# Side-chain substitutions in a nanobody against StAR-related lipid transfer protein 6

The target was human StAR-related lipid transfer protein 6.

Target sequence: MDFKAIAQQTAQEVLGYNRDTSGWKVVKTSKKITVSSKASRKFHGNLYRVEGIIPESPAKLSDFLYQTGDRITWDKSLQVYNMVHRIDSDTFICHTITQSFAVGSISPRDFIDLVYIKRYEGNMNIISSKSVDFPEYPPSSNYIRGYNHPCGFVCSPMEENPAYSKLVMFVQTEMRGKLSPSIIEKTMPSNLVNFILNAKDGIKAHRTPSRRGFHHNSHS

Starting nanobody sequence: EVQLVESGGGLVQPGGSLRLSCAASGFNFEYPLMSWVRQAPGKGLEWVAVIVDDGDFTDYVDSVKGRFTISRDNAKKSLYLQMNSLRAEDTAVYYCAREYLIFGPFFPGSYVRGQGTLVTVSS

Here is the predicted structure of the unmutated complex.
């Protein structure tokens, strides 16, 4: 299995989603956050697009998002649960285990995801992912193996104010098991609005002043 | 801090009724799915009911359909379960649960459960 080639193709699919302006139906607008969807070409379900403006520069927002990913990848306290294989500095495989779900089933899900981080010209950063088969982590009876079809997020400068970022997220998750498609369709837009609101709150909390912040300005 | 506090459990005779409440704090109550789950003595967790964010869709496990009604009041940040025509097999600890179903590679789904309230249905 050539994971690097799969990762590169997945990034191109996410780029394609970001450039595609056709067929999107707005399914929720709340607090200046827009959620759109269209039918997935990968499974019976939806591809979701959510976008919002984060009042933070693209560089700092990207560092916040990358730092979370970097900590999962290189933080020894987390590696045992999350990163199961590293292809190179920008490409790795994660194993994610969720808490039990109540809706329709009390079975937790797990995911084996190939993650790829790519920086593009114009201060655009893409973190892309899809589920892959990884023989060392086969499906087990303890979890329902979920599947993420090409997904991720795109962080780019807002055209009118480059000190602010446009954050776009694509979600294309096949939950599997007894979870009703109707429940997913009814709840996903609100979940995605809440995600952007949490990102806004998280980046503000990350900027909360500390004494060490003044000394950090000396780094490149 | 996210908190879910259940109340309203107690001892009731078969055929009786109870209304469970769940007070929520520490998160935006208007966005997640809310659920009731239960655990009978010596058994695993069982999903009972779910309600979407605006309340316009609900669903139930077959064994409680027509007898239980889930509702929410987003202004009061409260979730409810009206239980009618109670049976001995409804005896369990009942838990309020908050759920987000988003599974990105960096943001697994989220599930939080309260401490529970005991419902005993006995003659």
């Amino acid at each position: 299995m050539d994971f690097k080639a799969i990762a590169q193709q997945t990034a191109q699919e996410v780029l394609g989603y970001n450039r595609d302006t056709s067929g999107w139906k707005v399914v929720k607008t709340s607090k200046k956050i827009t959620v759109s969807s269209k039918a997935s070409r990968k499974f019976h379900g939806n591809l979701y697009r959510v976008e919002g403006i984060i009042p933070e520069s693209p560089a700092k927002l990207s560092d916040f998002l990358y730092q979370t990913g970097d900590r999962i990848t290189w933080d020894k306290s987390l590696q045992v649960y999350n990163m199961v294989h590293r292809i190179d500095s920008d490409t790795f495989i994660c194993h994610t285990i969720t808490q039990s779900f109540a809706v329709g089933s009390i079975s937790p899900r797990d995911f084996i995801d190939l993650v790829y981080i790519k920086r593009y010209e114009g201060n655009m950063n893409i973190i892309s992912s899809k589920s892959v088969d990884f023989p060392e982590y086969p499906p087990s009876s303890n979890y329902i193996r979920g599947y993420n079809h090409p997904c991720g997020f795109v962080c780019s400068p807002m055209e009118e104010n480059p000190a602010y970022s446009k954050l776009v997220m694509f979600v294309q998750t096949e939950m599997r098991g007894k979870l009703s498609p109707s429940i997913i369709e009814k709840t996903m837009p609100s979940n995605l609005v809440n995600f952007i609101l949490n990102a806004k709150d998280g980046i503000k909390a990350h900027r909360t002043p500390s004494r060490r912040g003044f000394h950090h300005n000396s780094h490149s | 801090e996210v908190q879910l506090v259940e109340s309203g459990g107690g001892l009731v005779q078969p055929g009786g009724s109870l209304r469970l409440s769940c007070a929520a704090s520490g998160f935006n109550f208007e966005y997640p799915l809310m659920s009731w789950v239960r655990q009978a003595p010596g058994k695993g967790l069982e999903w009972v009911a779910v309600i979407v964010d605006d309340g316009d869709f609900t669903d139930y496990v077959d064994s409680v359909k027509g007898r239980f009604t889930i509702s929410r009041d987003n202004a009061k940040k409260s979730l409810y379960l009206q239980m009618n025509s109670l049976r001995a097999e409804d005896t369990a600890v009942y838990y309020c649960a908050r759920e987000y179903l988003i599974f990105g590679p960096f943001f697994p789904g989220s599930y939080v459960r309260g401490q529970g309230t005991l419902v005993t249905v006995s003659s």

All structures and binding effects described here were computed, and none was measured in an experiment.

## 1. Y100E

Y100E, in the nanobody's CDR3, reduced predicted binding relative to the starting design. The tyrosine had rested against target N191 and N194 and hydrogen-bonded to the latter, whereas the glutamate lay near the like charge of target D75. The pose shifted, and binder Y31 lost contact with target S190, V193 and N194. Both lost packing and repulsion may have contributed in this background.

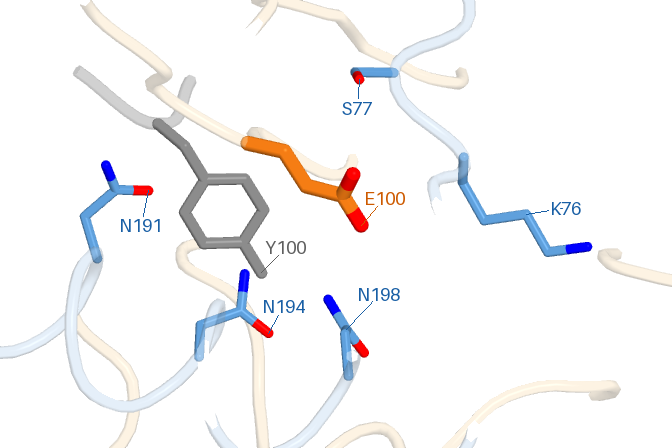
Y100E, with the old side chain in gray, the new one in orange, and target K76, S77, N191, N194 and N198 in blue. Throughout, dashed lines are the polar contacts of just the one model drawn; some don't hold up in repeat predictions, and the text doesn't count them.

## 2. F103V

With F103V in CDR3, the nanobody was predicted to bind far more tightly, and this design became the running best. The phenylalanine had contacted target T98, F101, F111, T173 and M175, with a backbone hydrogen bond to T173. The valine occupied a different, hydrophobic patch formed by target M169, L192 and F195, while binder I102 reached target F111 and binder L101 reached target M188. The smaller side chain probably let the loop seat its neighboring residues better.

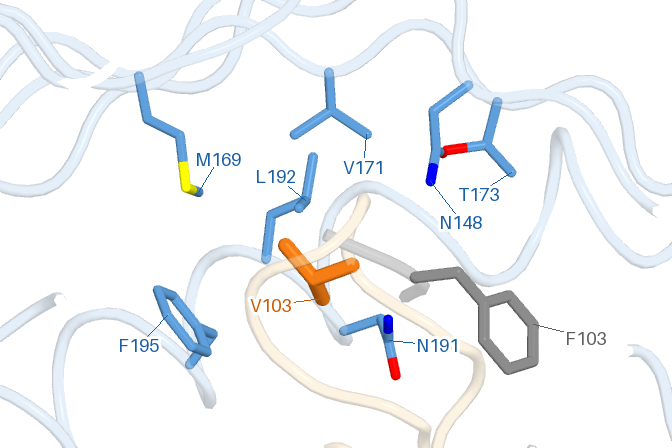
F103V among target M169, V171, T173, L192 and F195.

## 3. D53P/D56S/Y100E

Adding D53P/D56S/Y100E to the F103V design reduced predicted binding. In CDR2, proline 53 touched target T187 and S190 but lacked the aspartate's hydrogen bond to S190, and serine 56 gave up a salt bridge to target K186. Glutamate 100 only grazed target N191 and N194, and the pose shifted. Polar contacts were lost at all three positions, so the cost could not be assigned to any one.

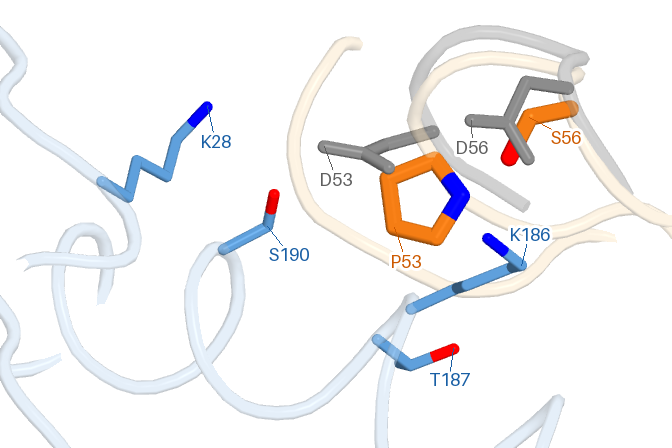
D53P and D56S beside target K28, K186, T187 and S190.

## 4. I102P

Predicted binding was essentially unchanged by I102P in CDR3, and the F103V design remained the running best. Proline preserved the isoleucine's contacts with target T98 and M175 but not with F111. Its compact nonpolar ring appeared to be an adequate replacement here.

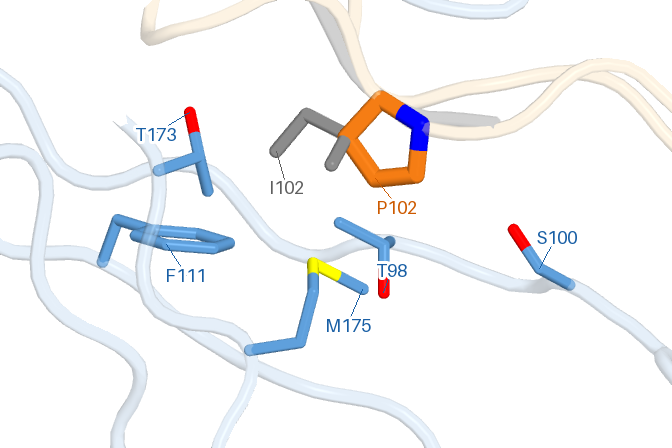
I102P with target T98, F111, T173 and M175.

## 5. D53P/Y100E/I102P

The combination D53P/Y100E/I102P improved predicted binding, and all three substitutions joined F103V in the running best. Proline 53 lay against target T187 and S190, and proline 102 against target T98, F101 and M175. Glutamate 100 lacked the tyrosine's packing but this time kept the hydrogen bond to target N194, which also gained one from binder N28.

Y100E alone had been unfavorable in the starting design and I102P alone neutral in design 4, so the result suggested a dependence on context. Proline restricts the backbone and may have held the loops in a shape that suited the glutamate.

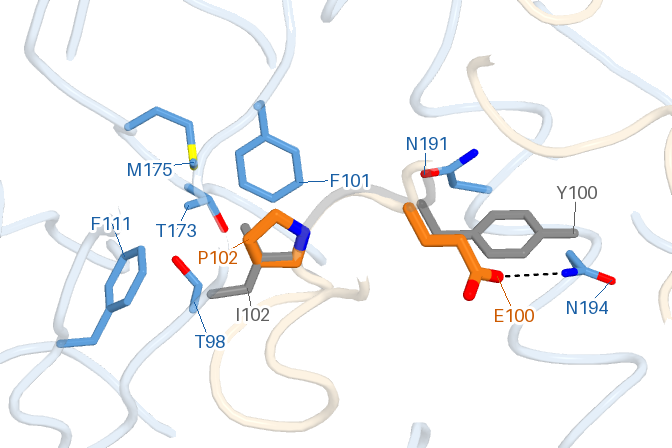
I102P and Y100E with target T98, F101, M175, N191 and N194.

## 6. D56S

D56S left predicted binding about the same and was not retained. The serine made only marginal contact with target K186, so the aspartate's salt bridge seemed dispensable. This design differed from design 3 only by I102P yet fared better, which indicated that proline 102 helped when the other substitutions were present.

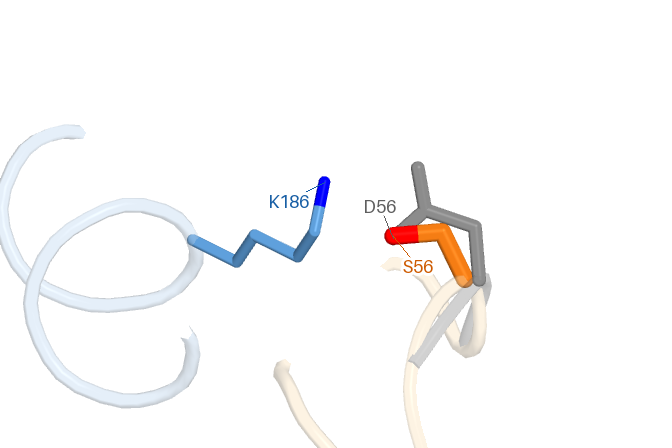
D56S next to target K186.

## 7. F57T

The CDR2 substitution F57T made no appreciable difference to predicted binding, and the running best stood. The phenylalanine had covered target S182, I183 and K186, which the threonine scarcely reached. Either the ring contributed little, or new contacts compensated, including a salt bridge between binder E30 and target K31.

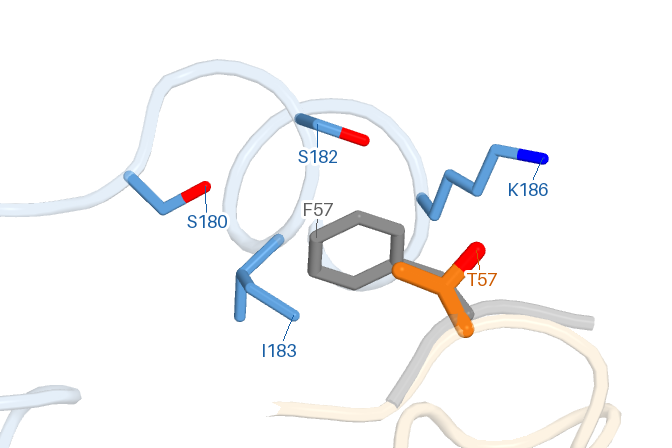
F57T alongside target S180, S182, I183 and K186.

## 8. V52E

With V52E in CDR2, predicted binding was again about level, and the valine was kept. The glutamate exchanged contact with target K186 for a salt bridge to target K28 and a hydrogen bond to target S190. Meanwhile, binder N28 and Y31 lost hydrogen bonds to target N194 and S30 and formed others with target D201. Gains and losses apparently balanced, as can happen when a charged group must shed water to pair.

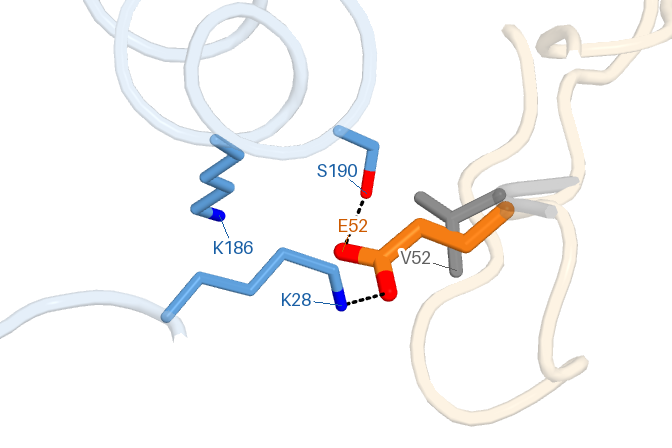
V52E near target K28, K186 and S190, with the old binder superimposed on the new pose.

## 9. F57T/L101I/F107N

The design carrying F57T/L101I/F107N was predicted to bind more weakly than the running best. Threonine 57 again made little contact. In CDR3, isoleucine 101 kept target T187 and the backbone hydrogen bond to target N191, but traded target F101 and M188 for M175. Asparagine 107 still met target F195, although a polar amide is generally a poorer partner for that ring than another phenylalanine.

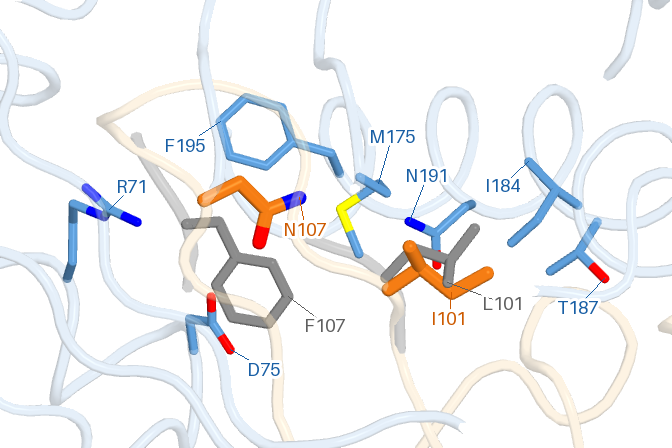
L101I and F107N with target M175, I184, T187, N191 and F195.

## 10. L101I

On its own, L101I left predicted binding effectively unchanged and was not carried forward. The isoleucine lost target F101 but contacted target T187, M188 and N191 and preserved the backbone hydrogen bond. Because F57T and L101I were each tolerated, F107N became the likeliest liability in design 9, although a combined effect could not be excluded.

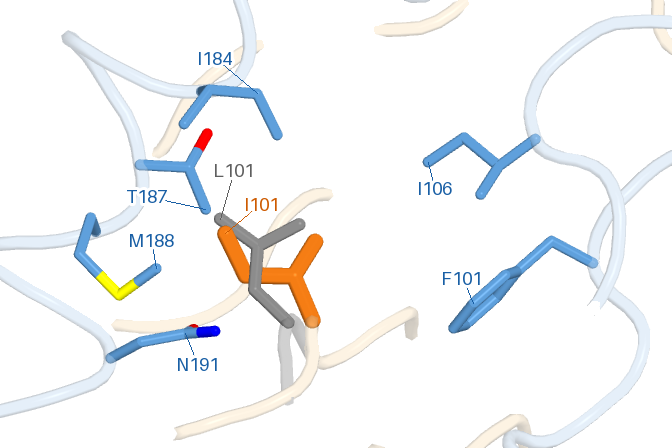
L101I surrounded by target F101, I184, T187, M188 and N191.

## 11. S35I/P108T/V112P

Predicted binding was reduced by S35I/P108T/V112P. Isoleucine 35 in CDR1 made firmer contact with target A102 than the serine had. In CDR3, proline 108 had sat against target T96 and T98, whereas threonine merely skimmed target L78, Q79 and T98. Proline 112 brushed target S77 and F101, where the valine had had no stable partner. Lost packing at 108 or altered loop geometry could have been responsible, but no substitution was tested separately.

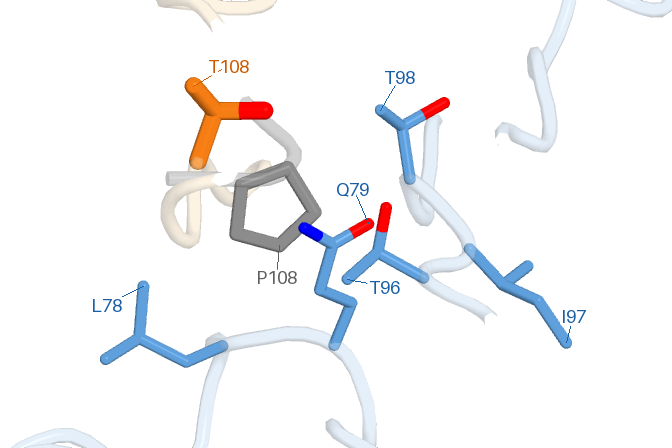
P108T near target L78, Q79, T96 and T98.

## 12. L33F/L101H/F107K

L33F/L101H/F107K greatly reduced predicted binding. In the running best, binder L33 in CDR1 had contacted target I183 and T187, binder L101 had met target F101, T187 and M188, and binder F107 had lain against target F195. The variant could not be placed reliably on the target, so its contacts offered no explanation. Extra bulk at 33 and polar or charged groups at two hydrophobic sites were plausible causes.

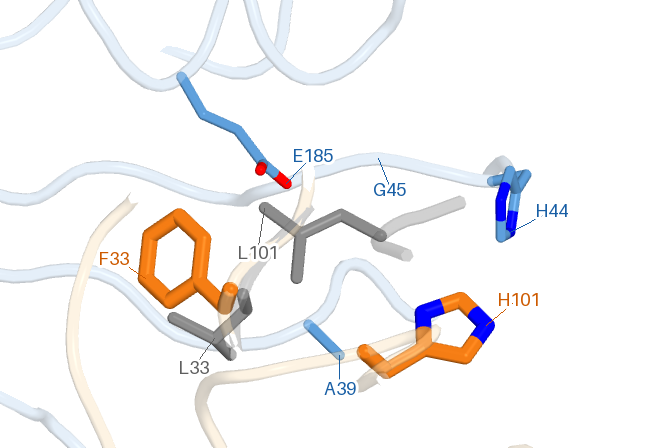
L101H and L33F with target A39, H44, G45 and E185, the old binder being superimposed on the new pose.

## 13. L101F

L101F slightly improved predicted binding and was incorporated into the running best. The phenylalanine retained the leucine's contacts with target F101, T187 and M188 and its backbone hydrogen bond to target N191, and extended to target L179 and I184. The larger ring probably filled this mostly hydrophobic recess more completely than leucine or isoleucine.

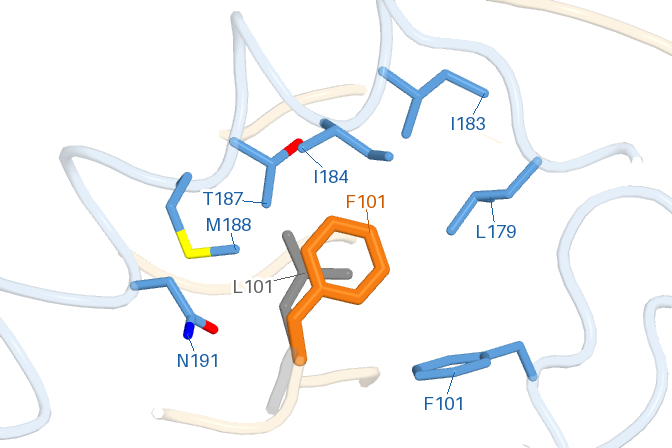
L101F among target F101, L179, I184, T187, M188 and N191.

## 14. E30Q/D56V/E100L

With E30Q/D56V/E100L, the nanobody was predicted to bind far more weakly than the running best. Position 30 in CDR1 remained peripheral, near target K31, and valine 56 lost the salt bridge to target K186. Leucine 100 could not reproduce the glutamate's hydrogen bond to target N194, and the bond from binder N28 to that residue also disappeared. Since design 6 had tolerated loss of the salt bridge, disruption around target N194 was the more likely cause, though it was not isolated.

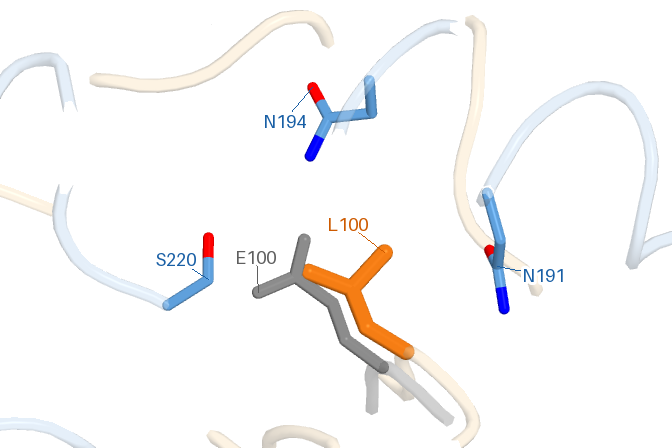
E100L with target N191, N194 and S220.

## 15. G104P

G104P in CDR3 produced no clear change in predicted binding and was not adopted. The glycine had hardly engaged target N148, V171 and T173, whereas proline rested on target F111 and T173 and made a backbone hydrogen bond to target N148. These gains may have been offset as binder V103 lost target M169 and L192, and binder N28 lost its hydrogen bond to target N194.

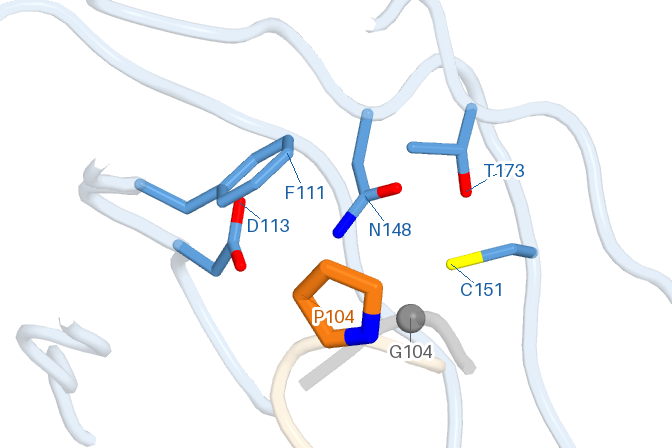
G104P beside target F111, D113, N148, C151 and T173.

## The preferred design and the target's requirements

Design 13, carrying D53P/Y100E/L101F/I102P/F103V, was the best overall and was predicted to bind far more tightly than the starting nanobody.

Final sequence: EVQLVESGGGLVQPGGSLRLSCAASGFNFEYPLMSWVRQAPGKGLEWVAVIVPDGDFTDYVDSVKGRFTISRDNAKKSLYLQMNSLRAEDTAVYYCAREEFPVGPFFPGSYVRGQGTLVTVSS

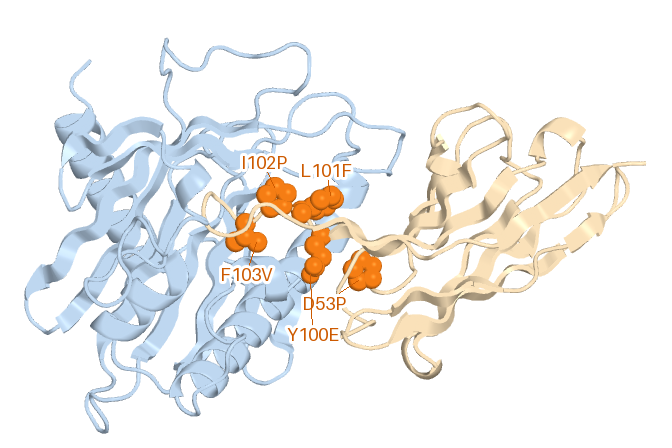
The final complex, with the target in pale blue, the binder in pale orange and side chains that differ from the start as orange spheres.

The predictions favored a largely hydrophobic CDR3 with side chains sized to their sites. Valine was much preferred to phenylalanine at binder position 103, facing target M169, L192 and F195. Position 101 accepted leucine or isoleucine, with a slight preference for phenylalanine. Binder F107 against target F195 and P108 appeared worth keeping, although both were changed only in combinations. Binder Y31, W47, E99, P105 and F106 also lined the interface but were never varied.

At binder position 100, the predictions favored a side chain able to hydrogen-bond to target N194, with glutamate succeeding only alongside prolines at both 53 and 102. Positions 52, 56, 57 and 104 tolerated the single substitutions tried, showing that contacts could be gained or lost without moving predicted binding. The changes to avoid, on evidence mostly from combined substitutions, were polar or charged residues at 101 and 107, a bulky ring at 103, and loss of the hydrogen bond from position 100.